Changes to a Nanobody Against a DUF2141 Domain-Containing Protein

What does a nanobody need in order to hold on to this target, a DUF2141 domain-containing protein from Phyllobacteriaceae? We start from one design and change it a little at a time, always working from the current lead. Every structure and every outcome here is computed, not measured, so whether any of these designs really binds is unknown.

Target sequence: MKRTALGLALLLPVTTAHAGDLVVEVSGLRNNQGSLALCVTADPAGFPGCNKAATQRVIPAAQARRPITFPNLPAGTYAVAVIHDENNNGKLDTNFVGIPKEGIAVSNNAVPKFSAPKFRDAGFVLGKQRVTQRVRVVYW
Starting nanobody: DVQLQESGGGLVQAGGSLRLSCAASGSLSSGQAVGWWRQAPGKEREFVARILHDGDTNLADSVKGRFTISIDSAENTLALQMNRLKPEDTAVYYCFAGFFSEYWGQGTQVTVSS

Predicted starting complex, target first:
């Protein structure tokens, strides 16, 4: 009687229920001084402010030529805002009427000439597939 | 929302030291810059110092070598150590958190007598 029980170990793939990765590529910096602040939000009321952001990051502007990855974001509609803080004072400098003196970018390159950016225009859907947002910094 | 409350201001003789503290209600996020601004009588508010979550600092040229900024994440507080104070350091000092949404403290008076 030959009964060799080959125990077949079922290696089930460990599927992580991750939503998607967002990659942000920033261009159009007029210099490499200071920092970039990035906000990723799914809350329309928080945009372009960053109150209830899904995630945020600050990097040296000199490192901005590399893609910036925000991993494992839940599926949803997002917008991205970017500030170039050239003088490293920790705020977006504005003139007397509130127009930025420093560079900004938003997702879909939806920076209006005469108003604040709107979530509707900057919004993009992030599902399970990676999304790349290529944003260009605008100065005034 | 983040609320900021300064303490530690007062009167000090030139050459002296003060330490300002700022308590934050709520967590300071890794995407915020926190720091200090000041306003002397008859002047515009000016930058003093800021610190990022990773510990990176920037100080105004007028205070470099005399002032030190730090953050205590466990206590959720921001500090400004001010050494070798001069009469031109006399101002109301404001705690600040940026970038996207700006939060300001109510200010604390620092007076440096000659």

Residues are numbered sequentially along each chain shown. How does the starting design sit? Its CDR3 does much of the work. The binder's Phe100 lies among target residues Ala37, Leu38, Cys39, Gly49, Cys50, Ala81, Val82 and Ile83, while its neighbor Phe99 touches Ala37, Val58, Asp85, Gly90 and Lys91. Binder Glu102 forms a salt bridge with target Lys91. From CDR2, Arg50 hydrogen-bonds to target Asn88, and from CDR1, Ser29 hydrogen-bonds to target Gln56.

1. Q: In CDR3, what happens with F99Y/S101E, which gives one residue a hydroxyl and the other a longer, charged side chain? A: The design is predicted to be advantageous and becomes the current lead. Tyr99 keeps all the contacts of Phe99, adds target Ile83 and gains a hydrogen bond to target Asp85. At 101, serine's hydrogen bond to target Asn51 gives way to one from Glu101 to the backbone of Cys50. Tyrosine probably suits this spot because it pairs an aromatic ring with a polar group, but the two changes came together and neither can claim the credit.

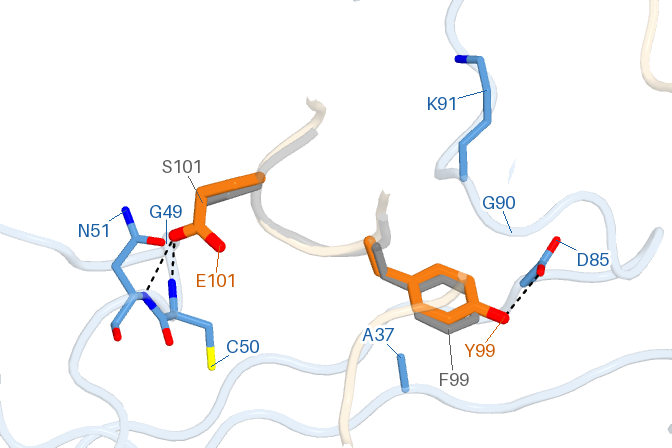
F99Y/S101E, with the old side chains in gray, the new ones in orange and target residues including Asp85, Cys50 and Asn51 in blue. Throughout, dashed lines are the polar contacts of just the one model drawn; the discussion ignores those that don't recur across predictions.

2. Q: Now R50S/F100E, one change in CDR2 and one in CDR3. Can the binder do with a small residue at 50 and an acid at 100? A: Predicted binding is far weaker, and the current lead stays. Arg50 had hydrogen-bonded to target Asn88, side chain and backbone both, and Phe100 had filled a largely nonpolar patch around Ala37, Leu38 and Ile83. The model no longer places the binder reliably. A likely reason is that a charged glutamate is poorly suited to that patch, though the loss of Arg50 may matter as much.

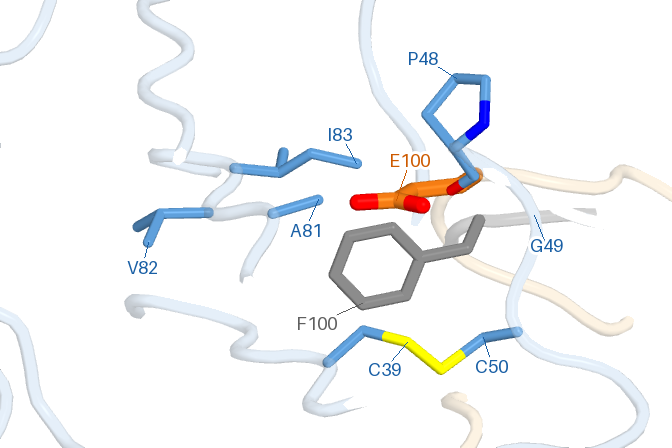
F100E laid onto the earlier design's pose, near target residues Cys39, Cys50, Ala81 and Ile83.

3. Q: What if two neighbors in CDR3 change together, G98E/Y99K? A: This design is predicted to be severely damaging, so it is set aside. Gly98 had made only slight contact with target Gly90, whereas Tyr99 had touched six target residues and hydrogen-bonded to Asp85. With both changed, no dependable placement emerges. Lysine has no aromatic ring to replace tyrosine's broad contact, which may be part of the trouble; the share owed to Glu98 is unknown.

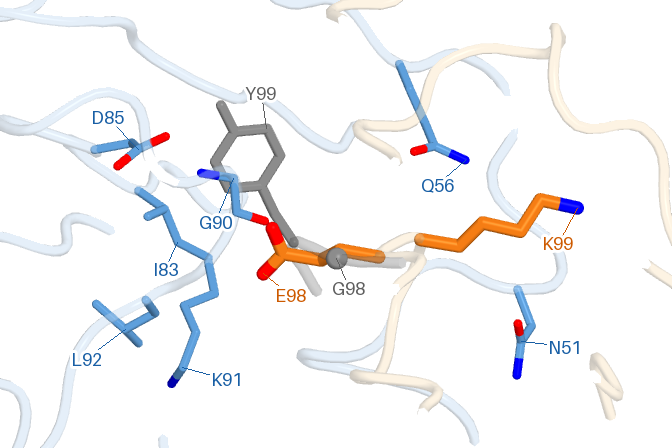
G98E/Y99K laid onto the earlier design's pose, near target residues Ile83, Asp85, Gly90 and Lys91.

4. Q: Does a smaller, uncharged polar residue do any better at 99? The design is L52Q/Y99N, reaching across CDR2 and CDR3. A: It scores far below the current lead, which is kept. Leu52 had rested against target Val58, and Tyr99 had spanned Ala37, Val58, Ile83, Asp85, Gly90 and Lys91. The prediction gives no trustworthy position for the replacements. Asparagine is polar but small and has no ring, so it probably cannot cover the same ground, although Gln52 may also contribute.

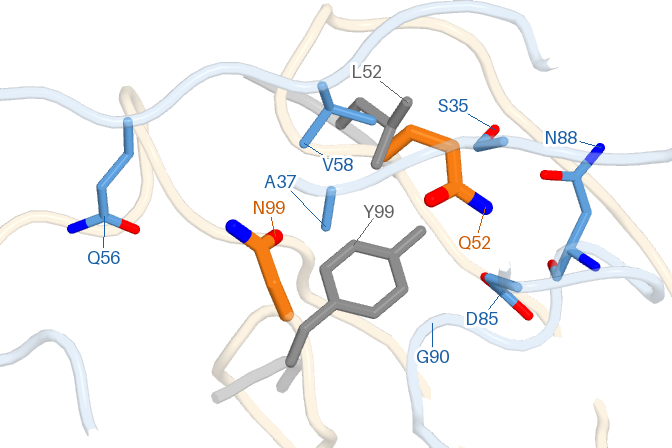
L52Q/Y99N laid onto the earlier design's pose, near target residues Ala37, Val58, Asp85 and Gly90.

5. Q: Consider R50Q/F96R, which removes a positive charge from CDR2 and puts one into CDR3. Is that a fair trade? A: Predicted affinity falls steeply, and the current lead holds. Arg50 had contacted target Asn88, Asn89 and Gly90, with hydrogen bonds to Asn88; Phe96 had sat against Gly90 and Lys91. The modelled complex loses its definition. Arg96 gives up the aromatic ring that met those two residues, a plausible cause, but the design cannot separate it from the change at 50.

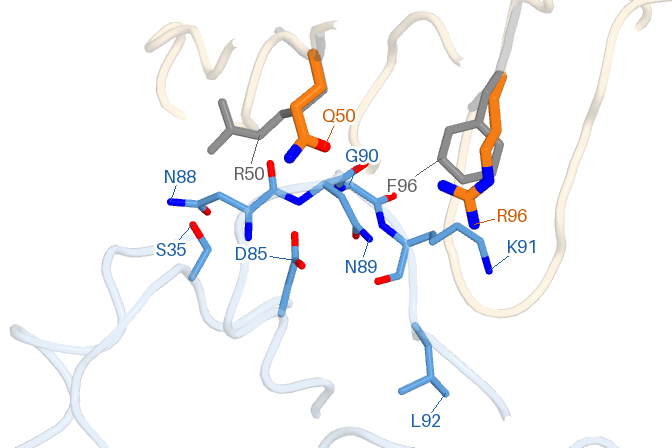
R50Q/F96R laid onto the earlier design's pose, near target residues Asn88, Asn89, Gly90 and Lys91.

6. Q: Staying in CDR2, how does the binder fare with R50N/N58I? A: Far worse, by prediction, and the design is not carried forward. Both original residues had met target Asn88: Arg50 through its side-chain hydrogen bonds, and Asn58 through hydrogen bonds to the backbone of Asn87 and Asn88. Neither replacement is placed with any certainty. Asn50 is shorter than arginine and uncharged, so it may fail to reach as arginine did. What Ile58 does by itself stays open.

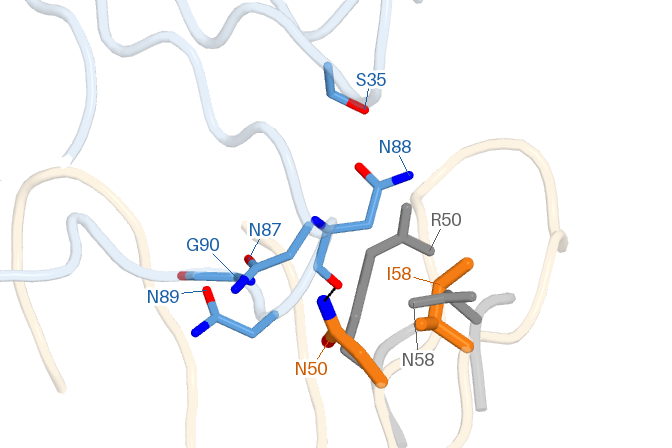
R50N/N58I, near target residues Ser35, Asn87, Asn88 and Asn89.

7. Q: Glycines are small and flexible. What follows when two of them, in CDR1 and CDR3, become large in G31Y/G98L? A: The design is predicted to be strongly damaging, leaving the current lead in place. The glycines themselves had done little: Gly31 lightly met target Gln56 and Val58, and Gly98 lightly met Gly90. Yet the changed binder has no clear modelled position. Added bulk may crowd one or both places, though the contacts do not show which.

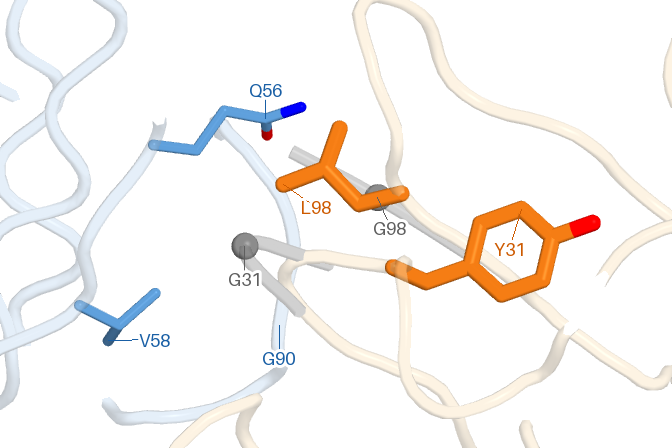
G31Y/G98L laid onto the earlier design's pose, near target residues Gln56, Val58 and Gly90.

8. Q: Residue 100 returns in S29H/F100I, paired with a change in CDR1. Is it enough for 100 to be hydrophobic? A: Apparently not in this pairing: the design scores far below the current lead and is dropped. Ser29 had hydrogen-bonded to target Gln56, and Phe100 had touched Ala37, Leu38, Cys39, Gly49, Cys50, Ala81 and Ile83. No firm arrangement replaces these. Isoleucine is nonpolar but lacks the aromatic ring, which may leave that patch less well filled; His29 could also share the blame.

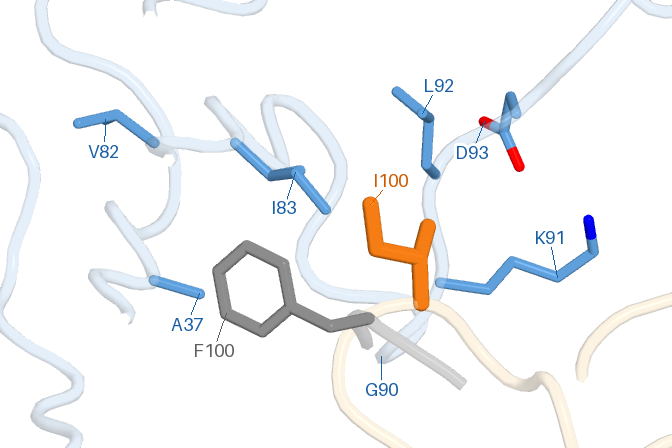
F100I laid onto the earlier design's pose, near target residues Ala37, Val82 and Ile83.

9. Q: Then what of a larger aromatic at 100, in L52M/F100W? A: Predicted binding is again far weaker, and the lead does not change. This time the binder is placed, and much looks familiar. Met52 still meets target Val58, and Trp100 keeps most of phenylalanine's contacts, losing Gly49 and gaining Val82. Tyr99 loses Val58, while the backbone of Gly31 gains a hydrogen bond to Gln56. These contacts do not explain so large a drop. Tryptophan's extra size may strain the fit, but that is only a guess.

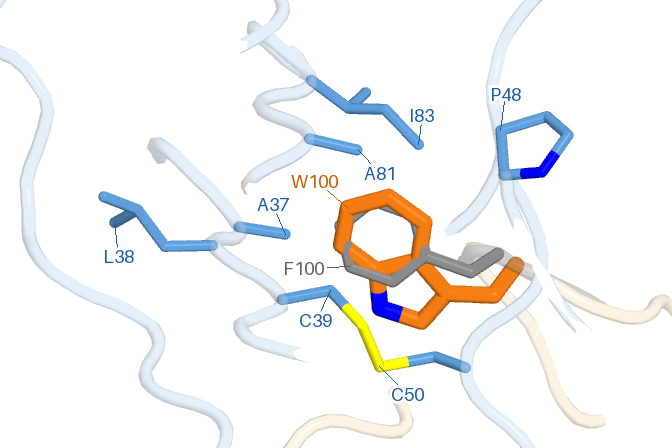
F100W, near target residues Ala37, Leu38, Cys39, Ala81 and Ile83.

10. Q: Does lysine at 99 fare differently with another partner, as in R50H/Y99K? A: No, the design is predicted to be highly damaging, and the current lead survives. Arg50's hydrogen bonds to target Asn88 and Tyr99's bond to Asp85 are no longer reliably modelled, nor are the contacts around them. Lysine could in principle attract the acidic Asp85, yet that is evidently not enough here, perhaps because the ring is missing. His50 was changed too, so the cause stays shared.

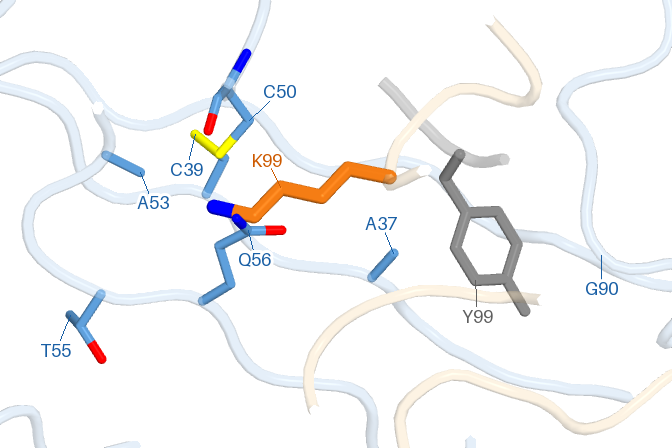
Y99K laid onto the earlier design's pose, near target residues Ala37, Cys50, Gln56 and Gly90.

11. Q: How does the binder take G31I/L52P, one change in CDR1 and one in CDR2? A: Badly: predicted affinity falls by a large margin, and the design goes no further. Gly31 had only grazed target Gln56 and Val58, while Leu52 had made a fuller contact with Val58. The new residues have no settled place in the model. Proline restricts the backbone, which may disturb CDR2, but bulky Ile31 is an equally open suspect.

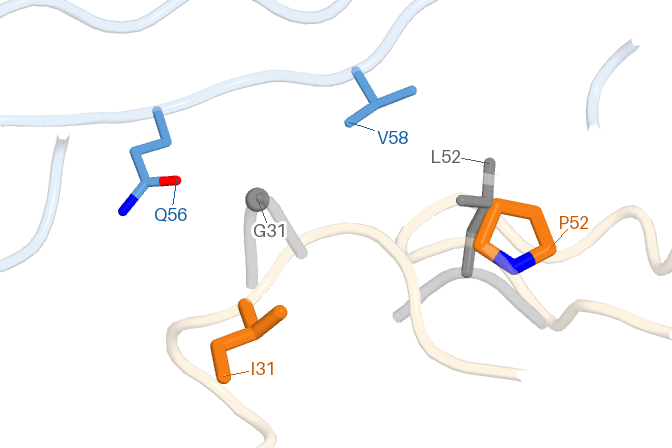
G31I/L52P laid onto the earlier design's pose, near target residues Gln56 and Val58.

12. Q: Phe96 neighbors a target lysine. Could an acid serve there, in S29R/F96E? A: The prediction says this pair is far worse, so the current lead remains. Ser29's hydrogen bond to target Gln56 and Phe96's contacts with Gly90 and Lys91 all lose their confident placement. Glutamate carries the charge opposite to Lys91's, but any attraction does not rescue the design. Losing the aromatic ring is a likely factor, with Arg29 a possible second one.

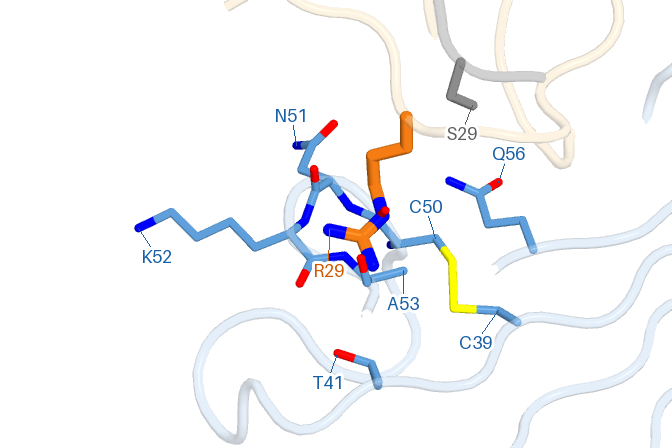
S29R laid onto the earlier design's pose, near target residues Asn51, Lys52, Ala53 and Gln56.

13. Q: What comes of V34L/N58Y, with a slight enlargement in CDR1 and a new aromatic in CDR2? A: Predicted binding is stronger, and this design becomes the current lead. Residue 34 has no lasting target contact before or after. Tyr58 still lies against target Asn88 but gives up asparagine's hydrogen bonds to the backbone of Asn87 and Asn88, and Phe100 loses Gly49. On contacts alone the gain is not obvious. Tyrosine's broad ring may compensate at 58, though Leu34 could also help.

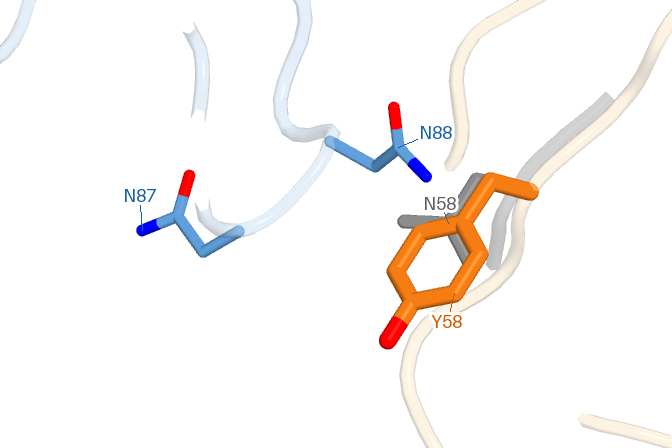
N58Y, near target residues Asn87 and Asn88.

14. Q: Can a plain hydrophobic side chain stand in for that new tyrosine? The design is A33L/Y58L. A: It scores far below the current lead and is rejected. Ala33 had touched target Gly90, and Tyr58 had rested on Asn88; neither replacement has a dependable position. Leucine at 58 has neither ring nor hydroxyl to offer polar Asn88, a reasonable explanation, but the larger residue at 33 may be just as costly.

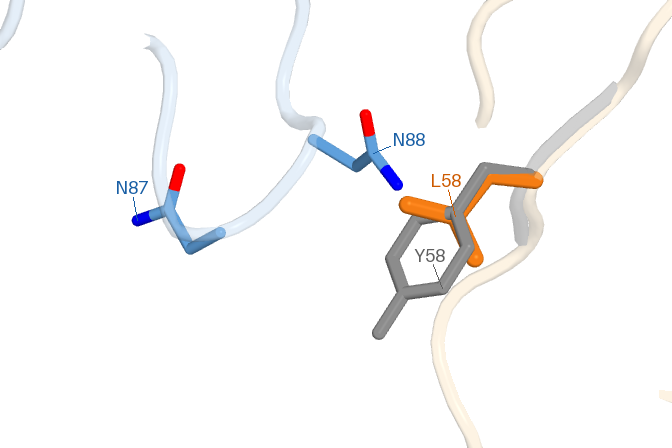
Y58L laid onto the earlier design's pose, near target residues Asn87 and Asn88.

15. Q: Next, two adjacent CDR1 residues change in S30Y/G31N. What does the larger pair bring? A: The design is predicted to be advantageous and is the new current lead. Ser30 had merely brushed target Gln56; Tyr30 reaches Asn51, Lys52 and Ala53. Asn31 makes no lasting contact. Nearby, Ser29 now hydrogen-bonds to Gln56 through its backbone instead of its side chain, Gln32 meets Gln56 and Val58, and Tyr99 lets go of Val58. Tyrosine's size probably allows the new contacts, though Asn31 may help shape the loop.

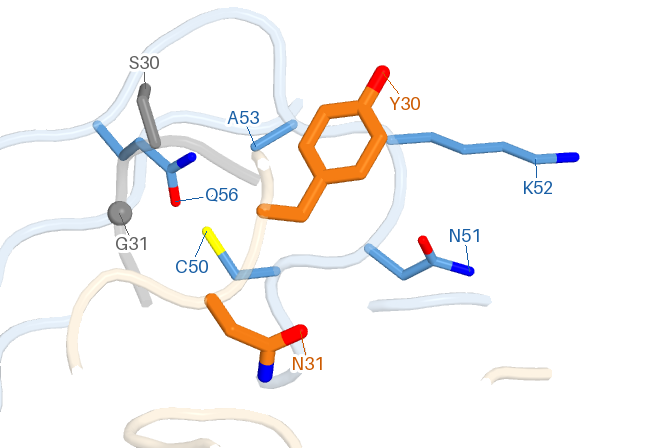
S30Y/G31N with the old binder laid onto the new pose, near target residues Asn51, Lys52, Ala53 and Gln56.

16. Q: Suppose residue 30 goes back to serine while CDR3 loses its acid, in Y30S/E101G? A: Predicted affinity falls, plainly though not drastically, and the current lead stays. Tyr30's contacts with target Asn51, Lys52 and Ala53 vanish, as do Glu101's with Gly49, Cys50 and Asn51, including its hydrogen bonds to the backbone of the last two. In return, Ser30's backbone hydrogen-bonds to Gln56 and Tyr99 regains Val58. Two smaller side chains probably leave this target loop less covered; which loss weighs more is unclear.

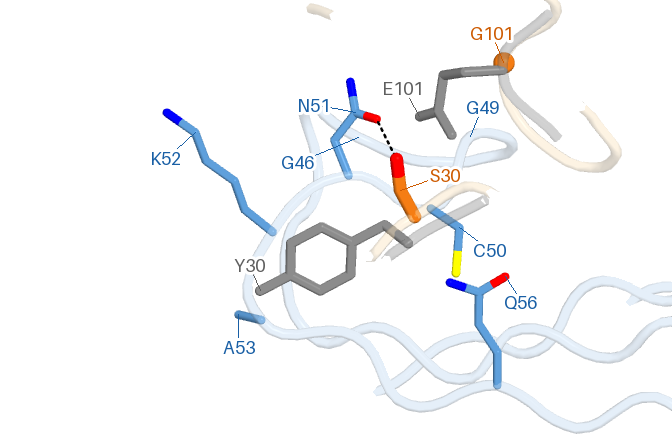
Y30S/E101G, near target residues Gly49, Cys50, Asn51, Lys52 and Ala53.

17. Q: Target Lys52 is positively charged. Would an acid at 30 suit it, in Y30D/L52V? A: Not in this combination, which is predicted to be far worse and is not adopted. Asp30 only grazes target Gln56 and loses Asn51, Lys52 and Ala53. Val52 still touches Val58, and Arg50 gains a hydrogen bond to Ser35. Aspartate is smaller than tyrosine and has no ring, which may explain the lost contacts, but Val52 could also play a part.

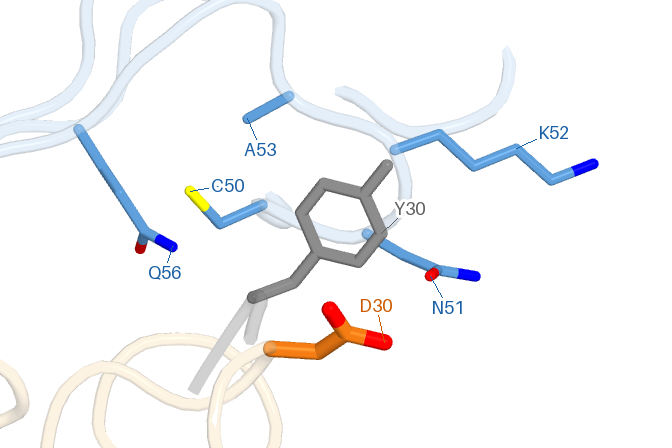
Y30D, near target residues Asn51, Lys52, Ala53 and Gln56.

Where does that leave us? The best design overall is the one carrying F99Y/S101E, V34L/N58Y and S30Y/G31N. It scores far above the starting design, and its interface is modelled with confidence.

Final nanobody: DVQLQESGGGLVQAGGSLRLSCAASGSLSYNQALGWWRQAPGKEREFVARILHDGDTYLADSVKGRFTISIDSAENTLALQMNRLKPEDTAVYYCFAGYFEEYWGQGTQVTVSS

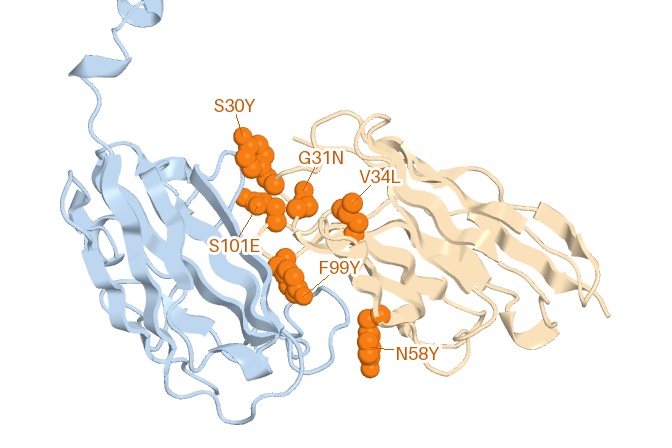
The whole final complex, with the target in pale blue, the binder in pale orange and the side chains that differ from the start as orange spheres.

So what does this target want from a binder? The predictions favor an aromatic core in CDR3. At 100 they favor phenylalanine, set in the patch around target Ala37, Leu38 and Ile83; glutamate, isoleucine and tryptophan all belong to far weaker designs. At 99 they favor tyrosine, which joins a ring to a hydrogen bond with Asp85, over lysine or asparagine. At 96, phenylalanine beside Gly90 and Lys91 is better kept than exchanged for either charge tried.

Around that core, the predictions favor arginine at 50, where it hydrogen-bonds to target Asn88; serine, glutamine, asparagine and histidine all appear in losing pairs. Tyrosine looks best at 58, against Asn88, and at 30, over Asn51, Lys52 and Ala53. Glutamate at 101 seems useful for its hydrogen bonds to the backbone of that same loop. Glu102, never changed, keeps its salt bridge with Lys91.

What should be avoided? Large residues at glycines 31 and 98 are a poor bet, although asparagine at 31 sits in the best design. Changes at Leu52 and Ser29 also went with losses, yet methionine and valine at 52 kept the contact with Val58, so the leucine's own importance is unsettled. Nearly every lesson keeps that kind of doubt, because the changes always came in pairs. The safest reading is to keep the aromatic residues and Arg50, and to test single changes before assigning credit or blame.